Biochemist: What surface does this nanobody cover on EptO, the GspS family pilot lipoprotein of Escherichia coli type II secretion? Numbering is sequential along each chain, not antibody-style.

Target: STVPPSEQLEKMASIVSATRYLKMRCNRSDLPDEQSILNVANRIAIGKGWQSLTQEDIRKHSDDIYVRLTRDSTPEYIKCREFNRRLVPFIGELLARGRG

Starting nanobody: QVQLQESGGGLVQAGGSLRLSCAASGQTSSILSMGWFRQAPGKEREFVALITRILSSTYYADSVQGRFTISRDNAETTVYLQMNSLKPEDTAVYYCAASRRIFAFDPSEYDYWGQGTQVTVSS

In silico complex, binder last:
């Protein structure tokens, strides 16, 4: 793999934490629970060949990132707008698989 | 506690390309965004491009959209600005900057600055 494990973790944990932020702070109550978010993120990582990541590693790192997101001074509407825009593909996968 | 070192500036003819680099060192784990600004003589320092650590999102000033590309290496300690289709109005000192904020568009939102590298585009 050309992507080192630490970068794999950072990318997946960022997706999980930003999605959690959408659910908790951006009125995206349509998004499933954190475990469903983690399950889909893990499946995507496996599909990329990133099999060294564990779901527990992703969860723990995403918790750290989430704290930073909530403490960040960027206006909330900007965070919500940008995360909604950037996460369109992931949310599509999440809602399709989270229902099934 | 974070040092930024730019490189890659120089003289280029209009229509040409340059690639700027910015290496970050020190306590870089606190950095959530890195960007480029530029300052032409007699003008205010202006935003050029930003890349976020969270989701690797990229943002560009309207004046450079489609011509400049910001990117980051796999180790996330070096940021690049690929400048294509350069115009004389792109002539400026280009500054690398780093922020502890997820999104930072104004110079006042950046915590660390490089010394700048001159880009001169001749007609």
């Amino acid at each position: 793999s050309t992507v080192p494990p630490s970068e794999q973790l950072e990318k997946m944990a960022s997706i999980v934490s930003a999605t959690r932020y959408l659910k908790m702070r951006c009125n995206r109550s349509d998004l499933p629970d954190e475990q469903s978010i983690l399950n889909v993120a893990n499946r995507i990582a496996i599909g990329k060949g990133w099999q060294s990541l564990t779901q527990e590693d992703i969860r723990k790192h995403s918790d750290d990132i989430y704290v930073r997101l909530t403490r960040d001074s960027t206006p909330e509407y900007i965070k919500c707008r940008e995360f909604n825009r950037r996460l369109v593909p992931f949310i599509g996968e999440l809602l399709a698989r989270g229902r099934g | 506690q974070v040092q930024l070192q730019e490189s890659g500036g120089g003289l280029v003819q209009a229509g040409g390309s340059l690639r700027l680099s910015c290496a970050a060192s020190g306590q870089t784990s606190s950095i959530l965004s890195m960007g480029w600004f530029r300052q032409a003589p007699g003008k205010e320092r202006e935003f050029v491009a930003l890349i976020t650590r969270i989701l690797s999102s990229t943002y560009y000033a309207d004046s450079v959209q489609g011509r400049f590309t910001i990117s980051r290496d796999n180790a996330e300690t070096t940021v690049y600005l690929q400048m294509n289709s350069l115009k004389p109005e792109d002539t400026a000192v280009y500054y690398c900057a780093a922020s502890r904020r997820i999104f930072a568009f104004d110079p006042s939102e950046y915590d660390y600055w490089g010394q700048g590298t001159q880009v001169t585009v001749s007609s």

Structural biologist: A mostly helical patch, with the target's hydrophobic I15, A18, L69, F83 and L87 alongside its charged E10, R68, E82 and R86, plus a loop from D72 to T74. All structures and binding outcomes here are computed, not measured.

Biochemist: In the first trial, do S30Q, R53K, I54M and R101Y compromise binding?

Structural biologist: Yes, severely, by prediction. The originals touch the target's R68, E10, L69 and S73, respectively. The variant has no reliable pose, so I can't single out a swap.

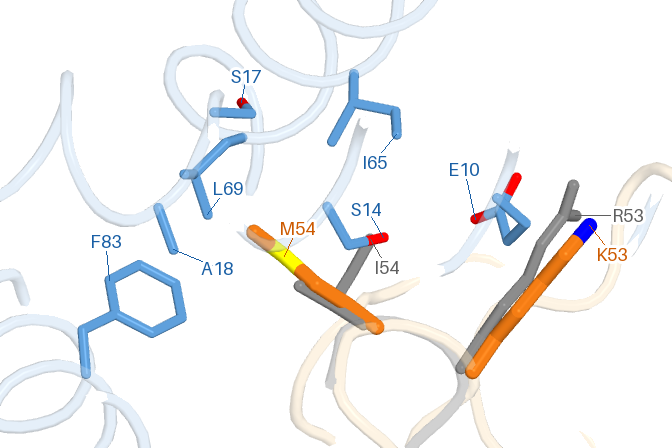
Binder swaps I54M and R53K near target E10 and L69, with old side chains gray, new ones orange and target residues blue. In every panel, a dashed line is a polar contact in that particular model; a bond that most other predictions lack is treated as absent in the text.

Biochemist: Would the S29H, L55D, T58I and Y59R variant bind less well?

Structural biologist: Yes, it's predicted to. The binder's L55, in CDR2, lies against target S14, I15, A18, F83 and L87; aspartate manages only a backbone hydrogen bond to S14. Charge probably suits that greasy pocket poorly, though binder R59 also approaches the like-charged target R85.

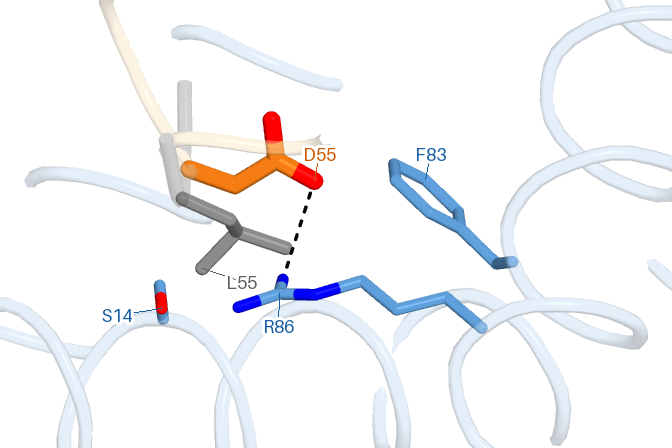
L55D near target S14, F83 and R86, with the old binder overlaid on the new pose.

Biochemist: Evaluate F103L: better, worse or equivalent?

Structural biologist: Equivalent, as modelled, so it isn't adopted. The binder's CDR3 phenylalanine spans target T74, I78, K79, E82 and F83, while leucine just grazes T74 and I78. New contacts elsewhere, including binder I102 against target K79, may compensate.

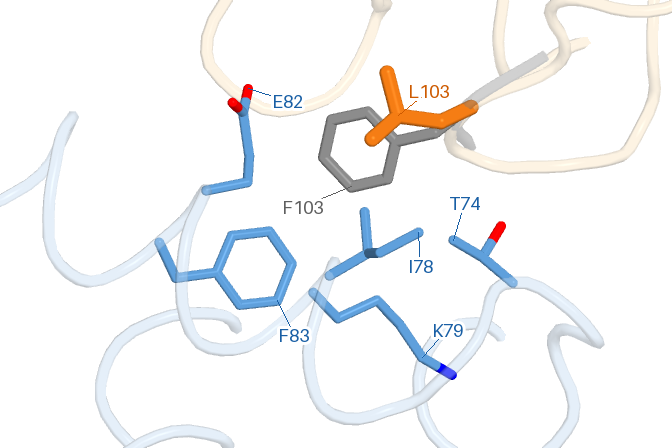
F103L beside target T74, I78 and F83.

Biochemist: Give me a call on L32E, I54L, R101Y and I102L.

Structural biologist: Cut; predicted binding worsens sharply. Binder E32 gains a salt bridge to target R68, and L54 touches more of the pocket. But Y101 loses the hydrogen bond to target S73, and binder F103 leaves target I78. The gains apparently don't cover the losses.

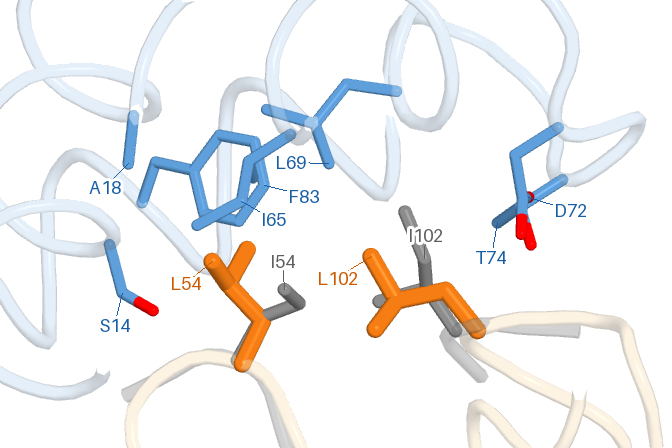
I54L and I102L around target L69, D72 and F83.

Biochemist: What's the outcome of Y59V with F103S?

Structural biologist: A large predicted reduction, with no dependable pose. Both binder rings normally rest on target E82, and the tyrosine hydrogen-bonds to it. Small replacements plausibly leave that helix uncovered.

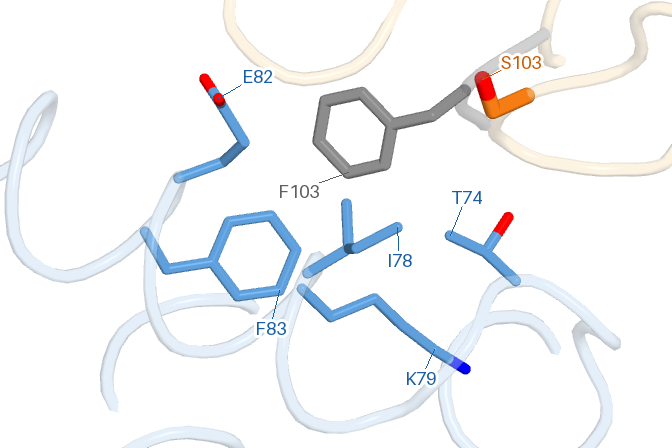
F103S near target I78, E82 and F83.

Biochemist: I102V: good idea or bad?

Structural biologist: Good idea; predicted affinity rises, and this becomes the working design. Valine keeps the packing on target L69 and D72 and the backbone bond to D72. Binder residues 102 and 103 both gain backbone hydrogen bonds to target T74, so losing one carbon seems to let CDR3 settle against that loop.

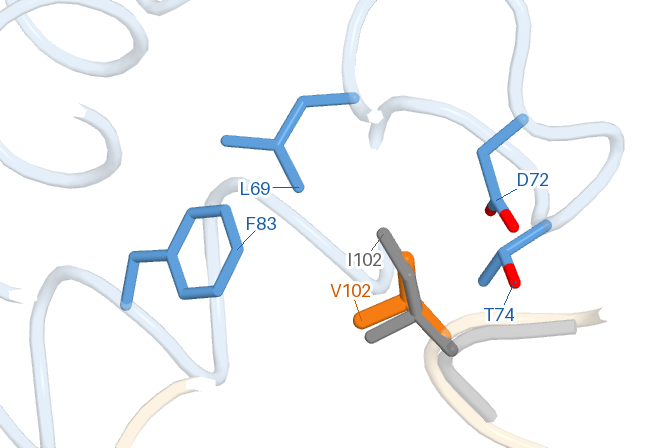
I102V beside target L69, D72 and T74.

Biochemist: Do S29Y, L32D, L55I and F103V compromise binding?

Structural biologist: Yes, heavily, in the prediction. Binder I55 loses target S14 and I15, while V103 only brushes the surface phenylalanine covered. Binder D32 pairs with target R68 but sits near the like-charged D72. Any of these could contribute.

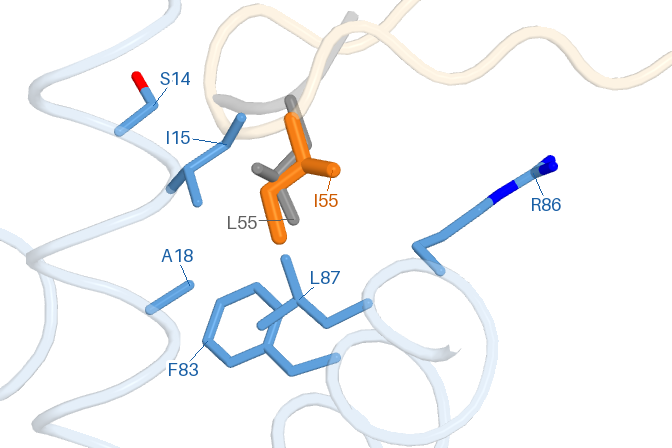
L55I among target S14, I15, A18 and F83.

Biochemist: Would L32S, I54V, P107E and S108D together bind less well?

Structural biologist: No, they're predicted to bind better, and all join the working design. Binder S32 gives up target R68, V54 keeps F83 but drops I65 and L69, and the new acids make no lasting contact. Meanwhile binder V102 gains packing on target T74 and K79, and binder T58 a backbone bond to target R86. Smaller side chains may ease the fit, but no swap is isolated.

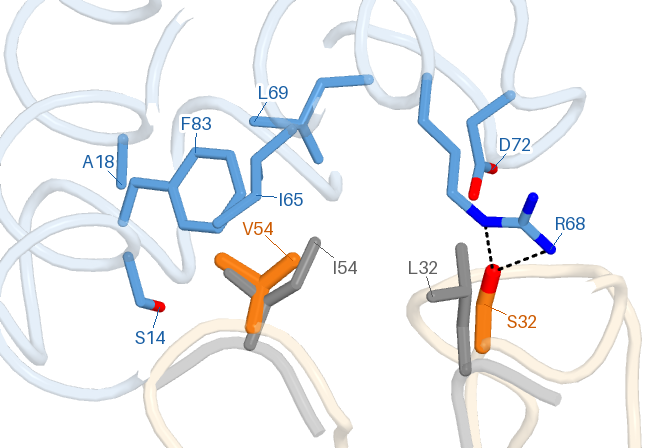
I54V and L32S near target R68, L69 and F83.

Biochemist: Evaluate S57I with A104P.

Structural biologist: A better binder by prediction, so both enter the working design. Binder I57 rests on target R86, as serine did, but offers more hydrocarbon to arginine's long stem. Binder P104 has no stable contact, yet may stiffen CDR3, where F105 now reaches target I78. Binder L55 also packs against R86, though T58's bond goes. Either swap could be responsible.

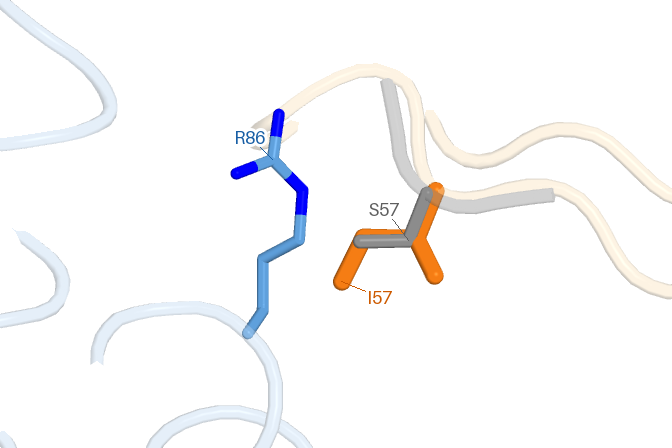
S57I beside target R86.

Biochemist: Your call on Y59G?

Structural biologist: Cut; modelled binding falls steeply. The binder's tyrosine lays its ring on target E82 and hydrogen-bonds to it, and glycine does neither. As a lone swap, this is direct evidence that the tyrosine matters.

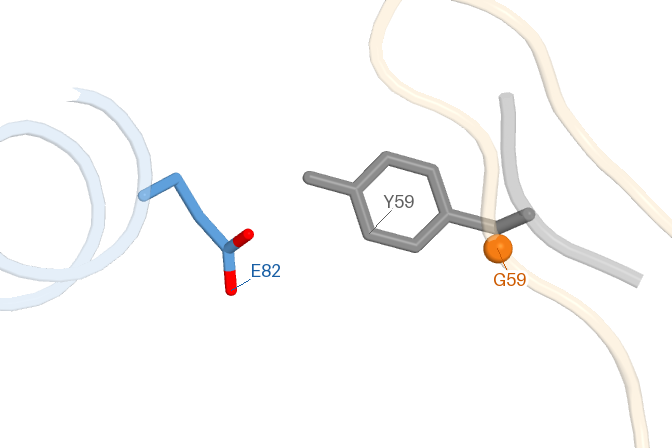
Y59G beside target E82.

Biochemist: What comes of R53K, V54L, Y59T and F103V?

Structural biologist: A large predicted reduction. Binder K53 hardly reaches target E10, arginine's salt-bridge partner. T59 loses target E82, and V103 retains only its backbone bond to T74 and packing on I78. Broader contact from binder L54 doesn't rescue the set.

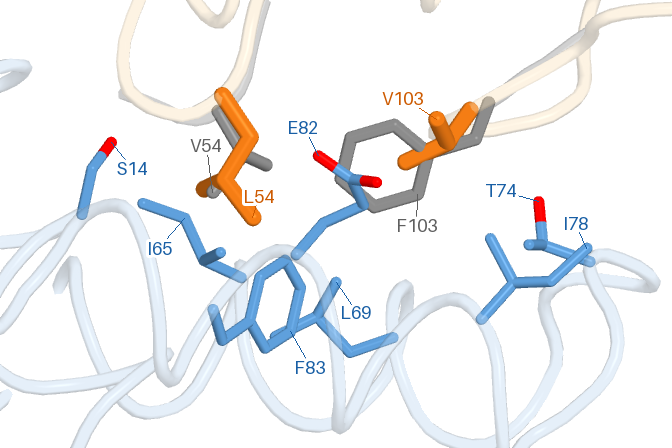
F103V and V54L near target L69, I78 and F83.

Biochemist: L55F with Y59L: good idea or bad?

Structural biologist: Bad idea; predicted binding drops so far that no credible pose emerges. Phenylalanine may overfill the pocket by target A18 and F83, but losing the tyrosine's bond to target E82 could be enough alone.

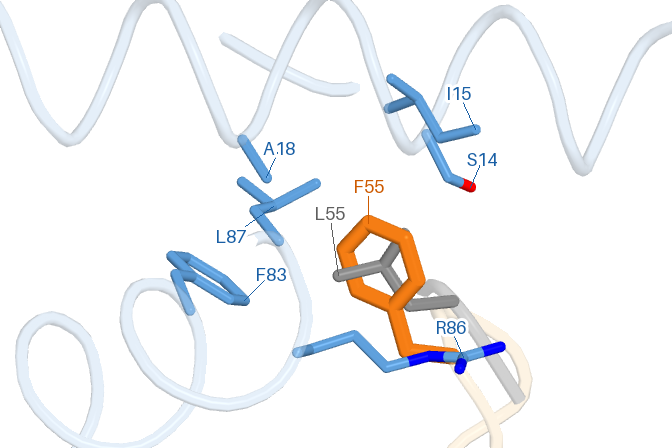
L55F among target A18, F83 and L87.

Biochemist: Do S29D, V54L, R101N and F103D compromise binding?

Structural biologist: Yes, greatly, as computed, and the pose is uncertain. Binder R101 normally hydrogen-bonds to target S73, and asparagine is much shorter. Aspartate at 103 would put negative charge near target E82 and F83. Both are only suspects.

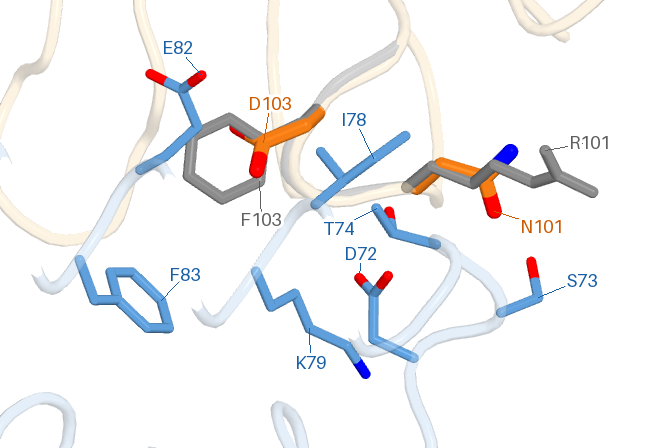
F103D and R101N near target S73, E82 and F83, with the variant overlaid on the earlier design's pose.

Biochemist: Would R53Y, L55I, R101I and V102L bind less well?

Structural biologist: Yes, far less well, by prediction. The binder loses its salt bridge to target E10, its hydrogen bond to S73 and the backbone bond from 102 to T74. Binder I55 touches only target S14 and I15, suggesting that leucine's shape matters as well as its greasiness.

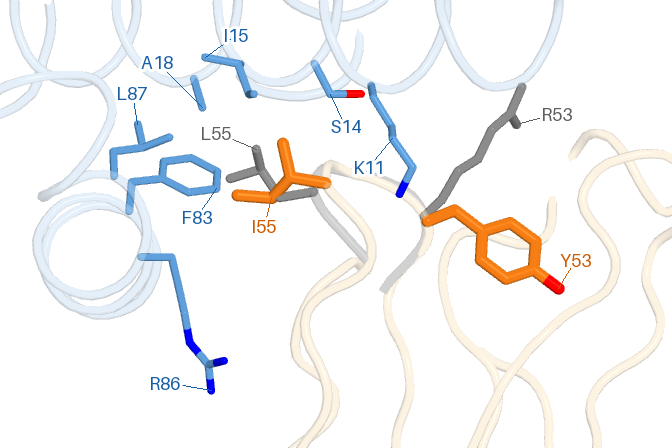
L55I and R53Y near target S14, I15 and F83.

Biochemist: Evaluate L55Q, I57Y, V102S and F103W.

Structural biologist: A worse binder, as modelled. Binder W103 preserves phenylalanine's contacts, and Y57 covers target F83 and R86. But Q55 trades the hydrophobic pocket for hydrogen bonds to target K11 and S14, and S102 trades packing for another bond to D72. These polar contacts seem poor substitutes.

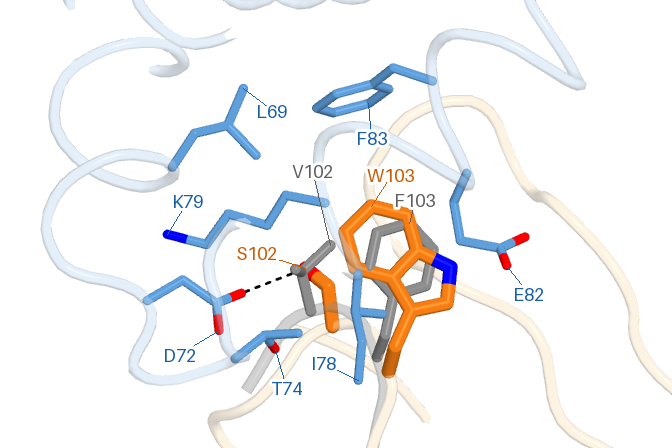
F103W and V102S near target D72, T74 and F83.

Biochemist: Keep or cut S32L, V54I, I57S and V102I?

Structural biologist: Cut; predicted binding worsens. These restore starting residues and recover contacts with target I65, R68 and L69, but binder residues 102 and 103 lose their backbone bonds to target T74. That hints that seating on the loop outweighs coverage around R68.

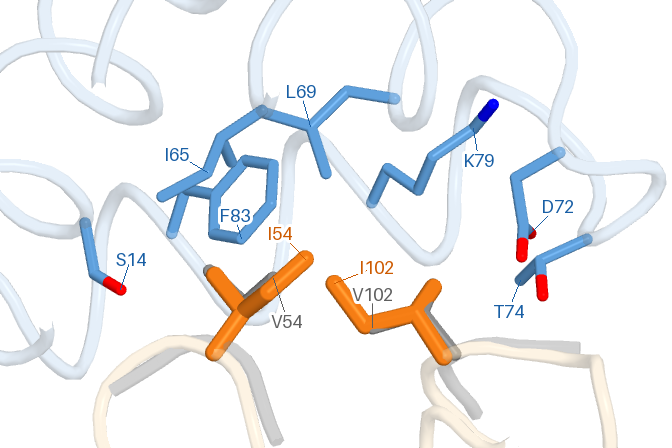
V102I and V54I near target I65, L69 and T74.

Biochemist: What's the outcome of R53Y with F103K?

Structural biologist: A large predicted reduction. Binder Y53 replaces its salt bridge with hydrogen bonds to target E10 and R68. Binder K103 pairs with target E82, but nears the positive R81 and abandons T74, I78, K79 and F83. The new salt bridge probably can't repay that lost packing.

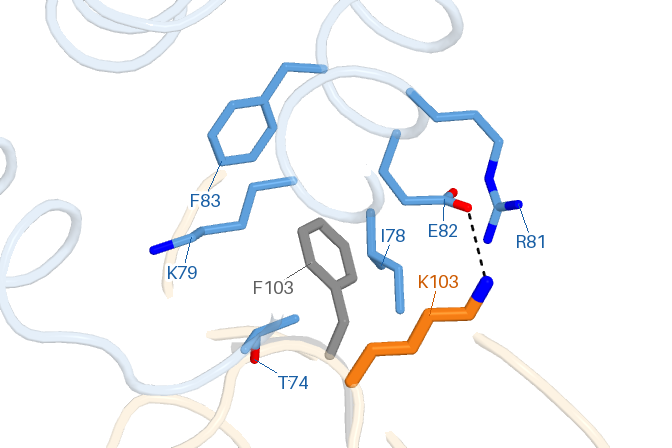
F103K near target I78, R81 and E82.

Biochemist: Which design comes out best?

Structural biologist: The working design, carrying L32S, I54V, S57I, I102V, A104P, P107E and S108D. Its modelled interface is confident, and it's predicted to bind far better than the start.

Final nanobody: QVQLQESGGGLVQAGGSLRLSCAASGQTSSISSMGWFRQAPGKEREFVALITRVLSITYYADSVQGRFTISRDNAETTVYLQMNSLKPEDTAVYYCAASRRVFPFDEDEYDYWGQGTQVTVSS

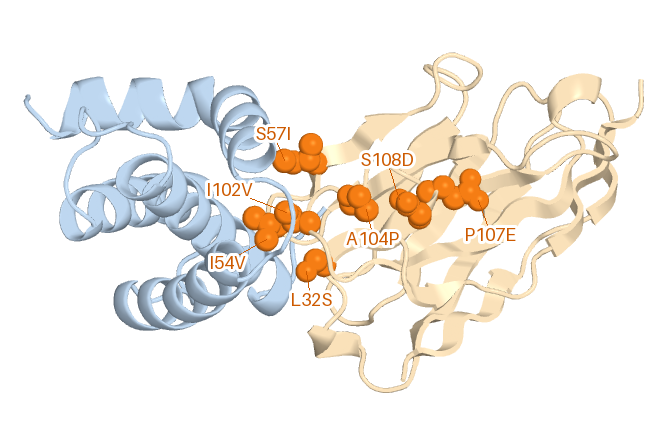
The final complex, with the target pale blue, the binder pale orange and side chains that differ from the start as orange spheres.

Biochemist: So what does this target want?

Structural biologist: The predictions favor tyrosine at binder 59 against target E82, and valine at 102, with the CDR3 backbone bonded to target D72 and T74. Single swaps support both. Binder 103 seems to need a sizeable hydrophobic side chain: phenylalanine covers target I78 through F83, though leucine is tolerated.

On evidence from combined swaps, they also favor leucine at binder 55 in the pocket by target I15, A18, F83 and L87, and arginines at 53 and 101 for target E10 and S73. Small residues at binder 32 and 54, isoleucine at 57 and proline at 104 come with predicted gains, without individual credit.

They argue against removing the tyrosine, putting polar groups at 55, or making 103 small or charged. Above all, avoid trading well-fitted hydrophobic packing for an extra salt bridge or hydrogen bond.